# An antibody Fv against a bacteriophage protein

The starting design was an antibody Fv modelled against the strands and C-terminal end of a bacteriophage protein from the Acinetobacter calcoaceticus/baumannii complex. All structures and outcomes here come from prediction, not measurement.

Target sequence: MLVFGYIETLDVIDSNGDKSQLEKCRIDSNEAVYTQGDLEGIHIGNMLIRTYSDGFTERFKIIGISGPTLIPGVKKIEVVEV

Starting design: VH: EVQLVESGAEVKKPGSSVKVSCKASGDNFSRRQTSWVRQAPGQGLEWMGGIIPILGTPNYAQKFQGRVTITADESTSTAYMELSSLRSEDTAVYYCARKERERTGGDGYIVAMIVWGQGTTVTVSS VL: QSALTQPASVSGSLGQSVTISCTGSSSNIGKYGAVSWYQQHPGKAPNLMIYDNFRPSGVSNRFSGSKSGNTASLTISGLQAEDEADYYCSSRASPETWVFGGGTKLTVL

Predicted complex (target, then binder):
């Protein structure tokens, strides 16, 4: 049951250091981020930052964008935790 | 379970180079940072540099920039550290260490250099 | 100079508590990850004891970590003879780089 959907928002830092956000994310592992969000302006080499309620962060570098998954509206972003 | 096995002890002359290997067993070699940390006799730990193999580009501490080269061979799960233009003060134990993550009880995480090689003694003497 | 400052030595008696400090800056304490604490006995590789305030599996609950401002602290309670070792703090200076403190020799009296 996909009870827990795509509810996380990640901070994005692009190659110029400019900040934005990627909405509607789901992170089940440190190898991929799945999102229903808009990927406009998000590219390989950008940084994704997940911040927890206690201030702890996880930082991911994008190494691939695989496009649509079998779930409509969901895109896979391949990452490595740095 | 990850284990790191380093190459054997080396005795080198000043001006030469040394290349130490660090073979990983277990998963995740490509996606985890392998770092090199040295310790001169009676001295503290000194981070030299590291590499995440899938990203390809190593990162170095400024002190070692220009003398150290860190590489990885994914086919053998082996990281290498080469230090050139050796001097007597480069006499040290050279450790490889692997960044790993470990869940704690509850919602905590540990993200640190958890797995260490046994250390490689490099002696630089004339 | 180390980017993370530790006292060169501390001592305590059996059964007492000691605290080892690690002072850095806002650029290397808590920015890219939490402070780690490593114990090293002579002739052995370092061993992770604490990350932030979390203990790895197998580490005694006598070890605890805390942070205030740009100073992290390792506290060891109920000192035992085997706690006599060198202790290093470490943190990230950037997402992919690390620094160590200069180390603290703990003597158990």
């Amino acid at each position: 049951m996909l009870v827990f959907g795509y509810i996380e928002t990640l901070d994005v830092i692009d190659s110029n250091g400019d900040k934005s956000q990627l909405e509607k994310c789901r992170i089940d592992s440190n190898e991929a981020v799945y999102t229903q969000g808009d990927l406009e302006g998000i590219h390989i080499g950008n940084m994704l930052i997940r911040t927890y309620s206690d201030g702890f962060t996880e930082r991911f570098k994008i190494i691939g964008i695989s496009g649509p998954t079998l779930i409509p509206g969901v895109k896979k972003i391949e990452v490595v935790e740095v | 379970e990850v284990q790191l096995v380093e190459s054997g002890a080396e005795v080198k002359k000043p001006g030469s180079s040394v290349k130490v290997s660090c073979k990983a067993s277990g998963d995740n070699f490509s996606r985890r940072q392998t770092s090199w940390v040295r310790q001169a006799p009676g001295q503290g730990l000194e981070w030299m540099g590291g590499i995440i193999p899938i990203l390809g580009t190593p990162n170095y501490a400024q002190k070692f920039q220009g003398r150290v080269t860190i590489t990885a061979d994914e086919s053998t799960s082996t990281a290498y550290m080469e230090l050139s233009s050796l001097r007597s003060e480069d006499t040290a134990v050279y450790y490889c260490a692997r960044k790993e993550r470990e869940r704690t009880g509850g919602d905590g995480y540990i993200v640190a250099m958890i797995v260490w090689g046994q250390g490689t003694t490099v002696t630089v003497s004339s | 100079q180390s980017a993370l400052t530790q006292p060169a030595s501390v001592s305590g008696s059996l059964g007492q508590s000691v605290t080892i400090s690690c002072t850095g800056s806002s650029s290397n304490i808590g920015k890219y990850g939490a402070v780690s604490w490593y114990q090293q006995h002579p002739g052995k590789a370092p061993n992770l004891m604490i990350y932030d305030n979390f203990r790895p599996s197998g580490v005694s609950n006598r070890f605890s970590g805390s942070k205030s401002g740009n100073t992290a602290s390792l506290t060891i309670s109920g000192l035992q003879a085997e706690d006599e070792a060198d202790y290093y703090c470490s943190s990230r200076a950037s997402p992919e780089t690390w620094v160590f403190g200069g180390g603290t020799k703990l003597t158990v009296l």

Numbering is sequential along each chain, and binder residues are marked heavy or light.

Heavy Ile52, Ile54 and Leu55 covered target Val80, Val82 and Lys61, while heavy Arg31 and Arg101 reached target glutamates. Heavy Tyr109 and light Tyr51 lay against target Phe56. Light Tyr32 rested on target Arg59, and light Glu96 formed a salt bridge with target Lys61.

## Around target Arg59, Phe56 and the C-terminal strand

The first variant combined heavy Arg31 to Tyr with light Tyr32 to Asp, and computed binding went down sharply. Heavy Arg31 had touched target Glu31 and hydrogen-bonded to the target Val79 backbone, while light Tyr32 had covered target Arg59. The variant could not be placed reliably, so its contacts were unknown.

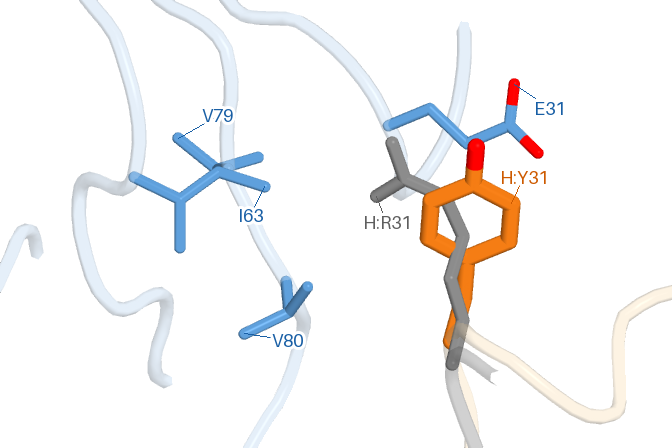
Heavy Arg31 to Tyr, with the old side chain gray, the new one orange and target Glu31, Ile63, Val79 and Val80 blue. Throughout, dashed lines are the polar contacts of just the one model drawn; the text follows the consensus of the predictions, so the two can differ.

Heavy Ile54 to Tyr, heavy Val111 to Asn, light Lys31 to Tyr and light Pro95 to Ser were together predicted to stabilize the complex, and this variant became the current lead. Where valine had only grazed target Glu81, heavy Asn111 hydrogen-bonded to it and to the target Val82 backbone. Heavy Tyr54 reached target Ile63. Light Tyr31 lost a backbone hydrogen bond to target Arg59, and light Ser95 touched that arginine less than proline had. An amide plausibly suited the target's polar chain end, though the gain could not be assigned to one swap.

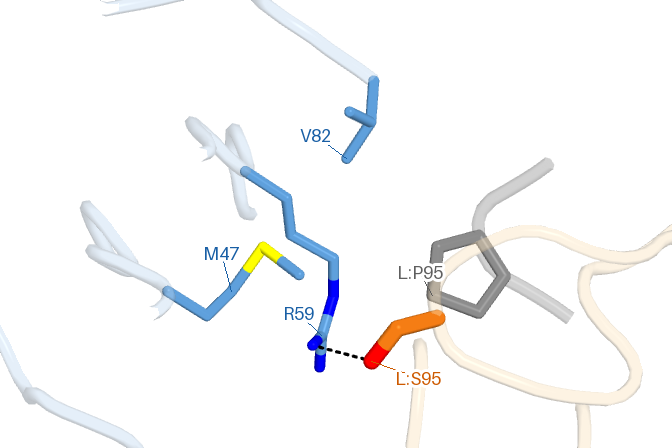
Light Pro95 to Ser beside target Met47, Arg59 and Val82.

Light Phe54 to Tyr with light Trp98 to Tyr was expected to help, and both were carried forward. Light Tyr54 kept the ring contact with target Phe56 and added a hydrogen bond to target Asp54, as a hydroxyl can. Light Tyr98 made no lasting contact, where tryptophan had brushed target Val82. The new bond was a plausible cause, but neither swap was tested alone.

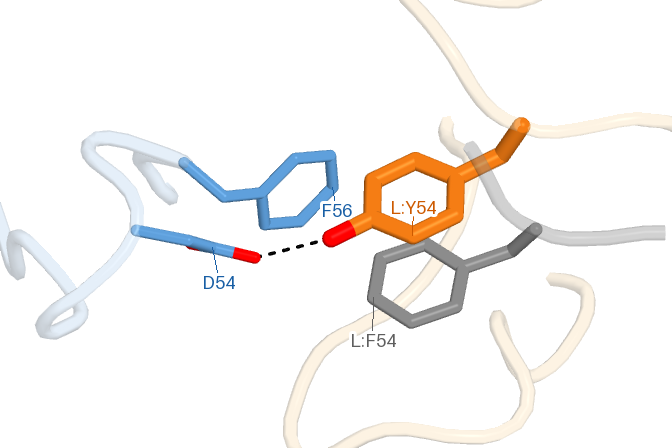
Light Phe54 to Tyr with target Asp54 and Phe56.

Light Arg92 to Phe left computed binding about level, and was not kept. Arginine had hydrogen-bonded to the target Val82 backbone but sat near the like charge of target Arg59. Phenylalanine lay against both and against target Met47, perhaps trading the bond for nonpolar contact and less repulsion.

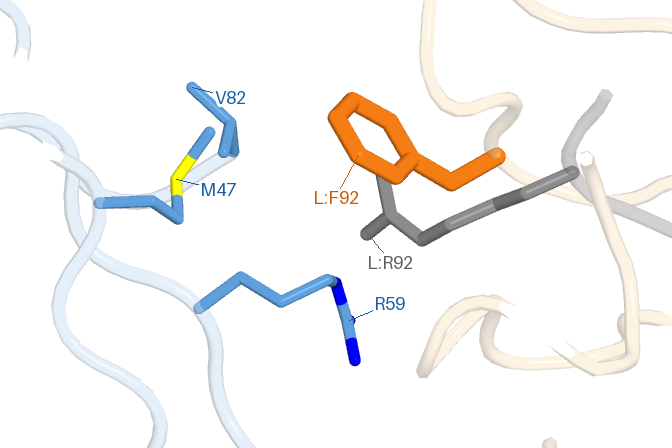
Light Arg92 to Phe among target Met47, Arg59 and Val82.

Heavy Leu55 to Arg was predicted to destabilize the complex severely. Leucine had nestled against target Lys61 and Val80, and no dependable arrangement emerged with arginine. A positive charge probably fitted poorly between a lysine and a nonpolar valine.

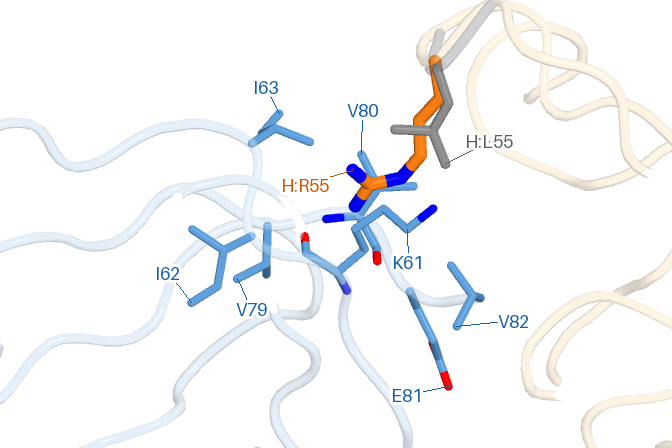
Heavy Leu55 to Arg, laid onto the earlier design's pose, near target Lys61, Ile63 and Val80.

## Target Tyr52 and the surface around Arg59 and Val82

Heavy Asp107 to Leu was expected to make little difference, and the current lead stood. Both side chains touched target Tyr52, although the backbone hydrogen bond to it disappeared with leucine.

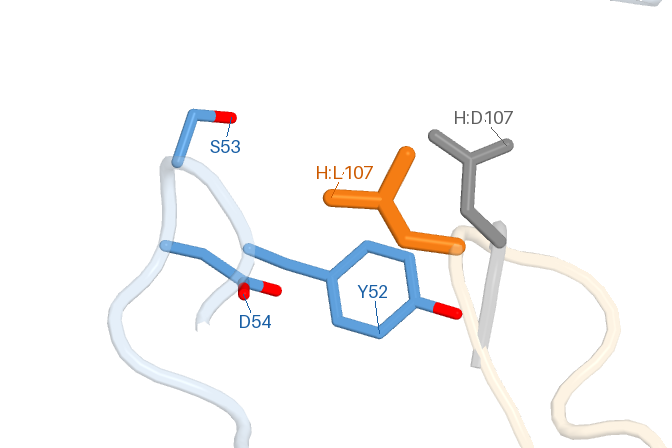
Heavy Asp107 to Leu near target Tyr52, Ser53 and Asp54.

A variant with heavy Ile52 to Asn, heavy Ile110 to Trp, light Tyr32 to Gln and light Ser95 to Trp was expected to be a much weaker binder. It had no trustworthy placement. Polar amides replaced side chains that had covered target Val80, Val82 and Arg59, and bulky rings entered two positions with little previous contact. Either lost packing or crowding could have been responsible.

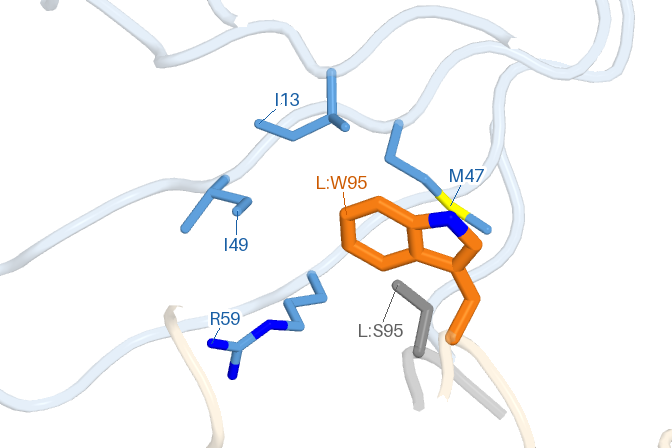
Light Ser95 to Trp with target Ile13, Met47, Ile49 and Arg59.

Pairing light Tyr32 to Gln with light Glu96 to Gln was predicted to weaken binding greatly. Light Gln32 left target Arg59 and only skimmed target Phe56 and Thr57. Neutral light Gln96 still touched target Val82 but could not keep the salt bridge to target Lys61. The binder shifted, and heavy Arg31 exchanged its bond to the target Val79 backbone for contacts including a salt bridge with target Glu78.

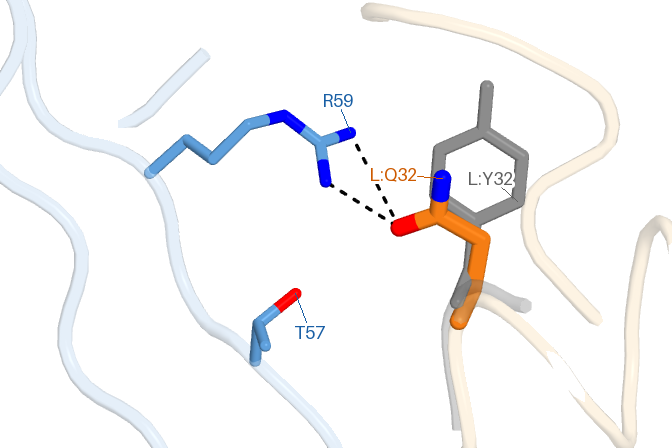
Light Tyr32 to Gln near target Thr57 and Arg59, with the old binder laid onto the new pose.

With heavy Arg31 to Leu, heavy Ile52 to Phe, heavy Asn111 to Tyr and light Tyr32 to His, computed binding fell steeply. Heavy Leu31 still touched target Glu31 but lacked the salt bridge that arginine made in the current lead, and light His32 scarcely reached target Arg59. Heavy Phe52 retained contact with target Val80 and Val82, while heavy Tyr111 bonded to the backbone of target Glu81 instead of Val82. The new rings apparently did not offset the losses.

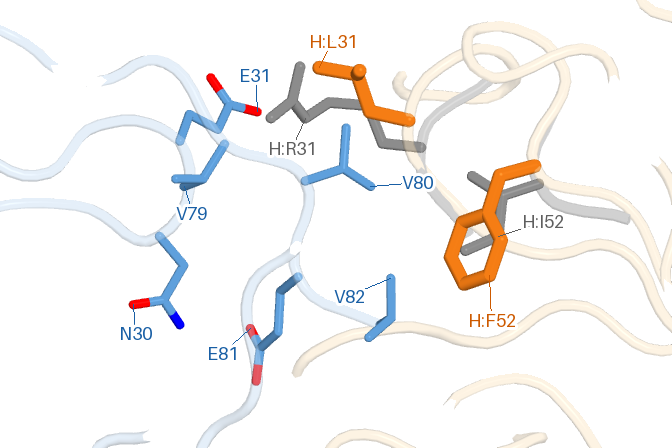
Heavy Arg31 to Leu and heavy Ile52 to Phe beside target Glu31, Val79, Val80 and Val82.

Heavy Asp107 to Tyr was predicted to leave binding essentially unchanged, and was not adopted. It preserved both the contact and the backbone hydrogen bond with target Tyr52, suggesting that the side chain mattered little here.

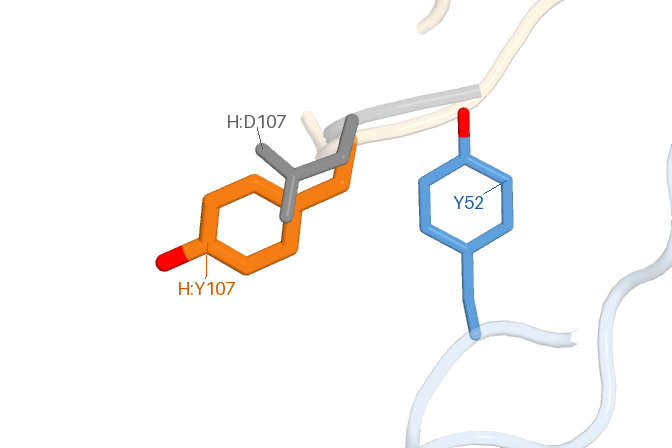
Heavy Asp107 to Tyr next to target Tyr52.

Heavy Arg31 to Thr plus heavy Ile52 to Lys was expected to hurt badly. No reliable complex was found. Threonine could not reproduce the salt bridge to target Glu31, and lysine put a charge where isoleucine had met target Val80 and Val82, so either swap might have contributed.

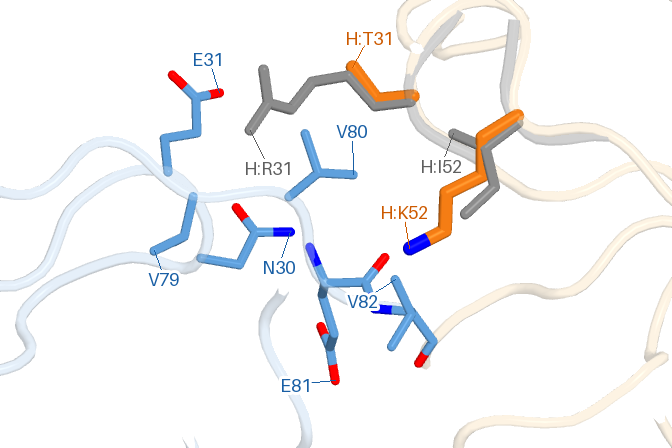
Heavy Arg31 to Thr and heavy Ile52 to Lys, laid onto the earlier design's pose, near target Glu31, Val80 and Val82.

## Heavy CDR3 and the aromatic patch

After heavy Gly108 to Thr, computed binding hardly moved, and glycine stayed. Threonine settled against target Tyr52 and Phe56, which glycine had only brushed, but heavy Asp107 lost its packing on target Tyr52. The changes may have cancelled out.

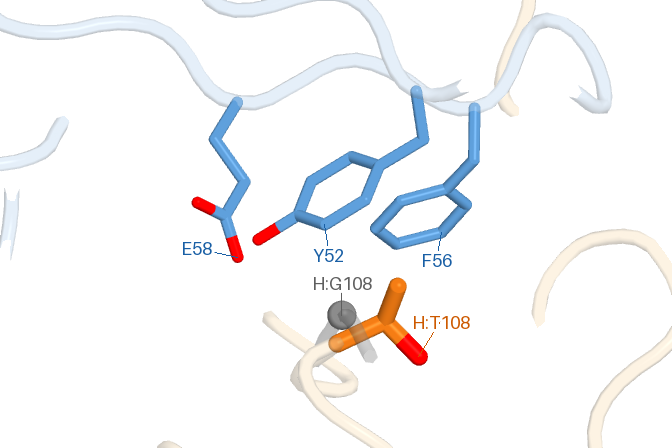
Heavy Gly108 to Thr with target Tyr52, Phe56 and Glu58.

Heavy Gly108 to Tyr, heavy Tyr109 to Val, light Tyr32 to Met and light Tyr51 to Phe were jointly predicted to destabilize the complex greatly. Heavy Tyr108 spread over target Tyr52, Asp54 and Phe56, while heavy Val109 and light Phe51 kept their predecessors' contacts. Light Met32 left target Arg59, its backbone bonding to target Thr57, and heavy Asn111 bonded to target Glu81 instead of the Val82 backbone. Every variant lacking light Tyr32 had fared very poorly, though always with other swaps present.

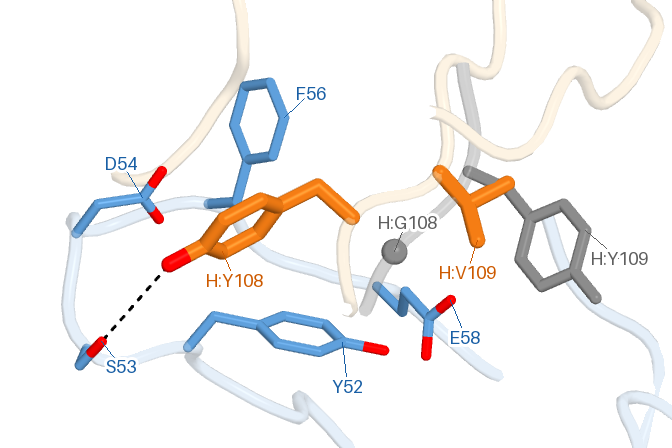
Heavy Gly108 to Tyr and heavy Tyr109 to Val near target Tyr52, Asp54, Phe56 and Glu58.

On its own, heavy Tyr109 to Val was predicted to weaken binding, though less than the four swaps together. Both residues made only glancing contact with target Phe56 and Glu58, so the contacts did not explain the result. The ring may have supported the loop's shape.

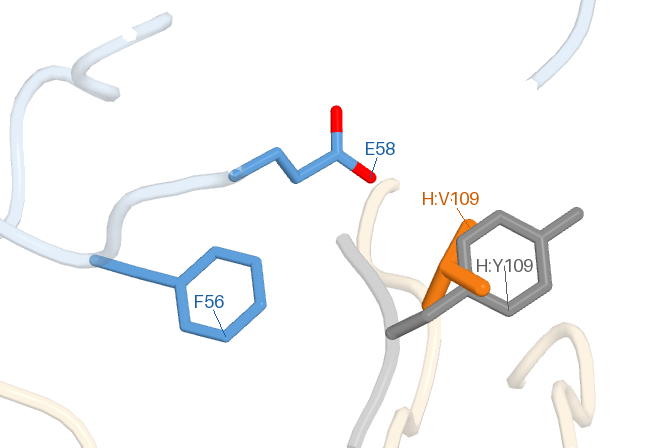
Heavy Tyr109 to Val beside target Phe56 and Glu58.

## Target Val80 and the basic residues nearby

Heavy Tyr54 to Ile sent computed binding up, and the starting residue thus returned to the current lead. Tyrosine had touched target Ile63 and Val80, whereas isoleucine touched only Val80, and heavy Arg31 gained a hydrogen bond to the target Asn30 backbone. The smaller side chain perhaps let the neighboring loops seat better, suggesting that the earlier gain with tyrosine had come from its companion swaps.

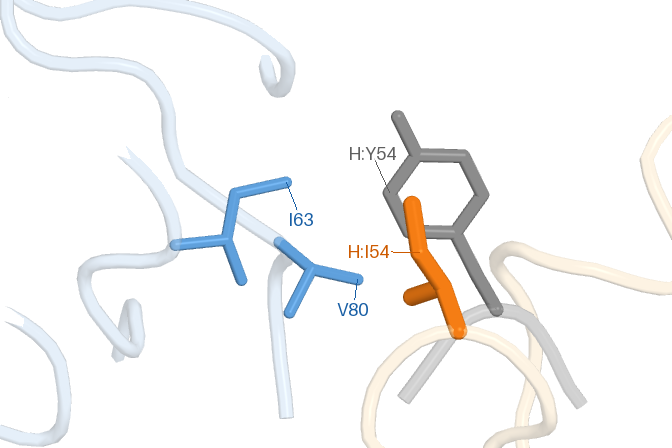
Heavy Tyr54 to Ile with target Ile63 and Val80.

The variant carrying heavy Asp107 to Thr and light Glu96 to Tyr was expected to be a weaker binder. Heavy position 107 grazed target Tyr52 either way. Light Tyr96 lay against target Met47 and Val82 but gave up the salt bridge to target Lys61, and hydrogen bonds to target Asn30 and Asp54 vanished elsewhere. Given the earlier tolerance at heavy position 107, the light swap was the likelier cause.

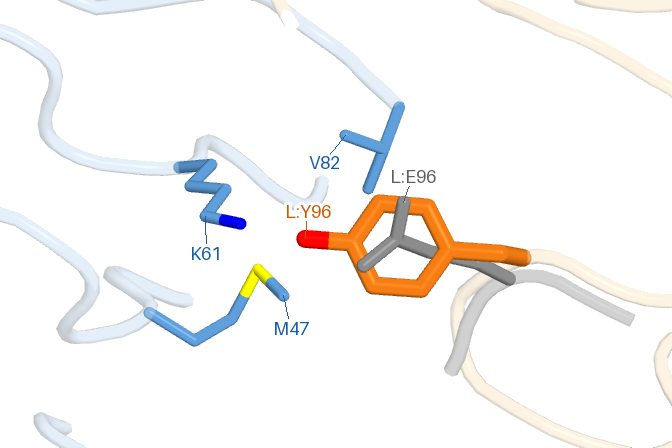
Light Glu96 to Tyr among target Met47, Lys61 and Val82.

Light Arg92 to Leu was expected neither to help nor to hurt, and was not kept. Leucine stayed against target Arg59 without the like charge but lost the bond to the target Val82 backbone, possibly another even trade. Target Arg59 also gained a hydrogen bond with light Tyr51 and lost its packing with light Tyr32.

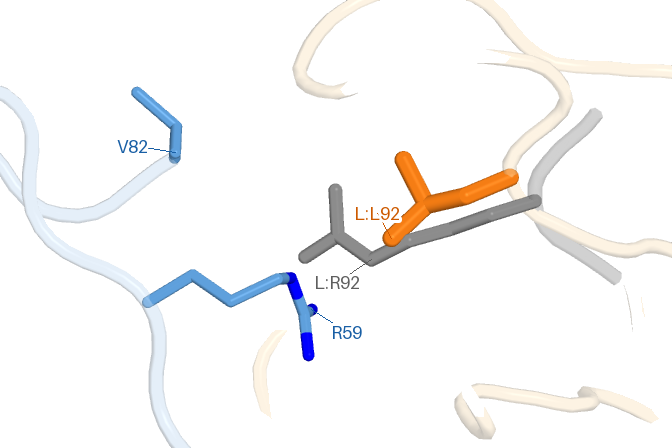
Light Arg92 to Leu beside target Arg59 and Val82.

## The whole interface

The best design carried heavy Val111 to Asn, light Lys31 to Tyr, light Phe54 to Tyr, light Pro95 to Ser and light Trp98 to Tyr. It was expected to be a much stronger binder than the start, with moderate confidence in its modelled interface.

Final design: VH: EVQLVESGAEVKKPGSSVKVSCKASGDNFSRRQTSWVRQAPGQGLEWMGGIIPILGTPNYAQKFQGRVTITADESTSTAYMELSSLRSEDTAVYYCARKERERTGGDGYINAMIVWGQGTTVTVSS VL: QSALTQPASVSGSLGQSVTISCTGSSSNIGYYGAVSWYQQHPGKAPNLMIYDNYRPSGVSNRFSGSKSGNTASLTISGLQAEDEADYYCSSRASSETYVFGGGTKLTVL

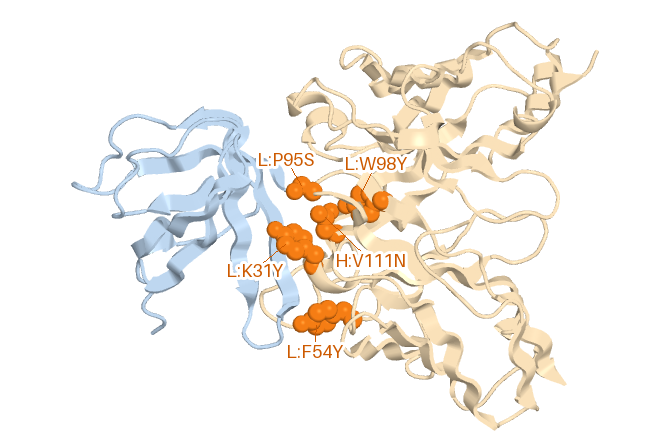
The final complex, with the target pale blue, the binder pale orange and side chains that differ from the start as orange spheres.

The predictions favored aliphatic side chains at heavy positions 52, 54 and 55, over target Val80 and Val82, with single swaps supporting the latter two. Around that patch they favored polar partners: heavy Arg31 near target Glu31, heavy Asn111 at the target Val82 backbone and light Glu96 opposite target Lys61. They also favored light Tyr32 on target Arg59 and light Tyr54 at target Asp54 and Phe56, although these five preferences rested on combined swaps.

Heavy positions 107 and 108 and light position 92 tolerated the single swaps tried, without predicted gain. The predictions argued against valine in place of heavy Tyr109, against positive charge over the target's valines and, less directly, against giving up light Tyr32 or the charges of heavy Arg31 and light Glu96.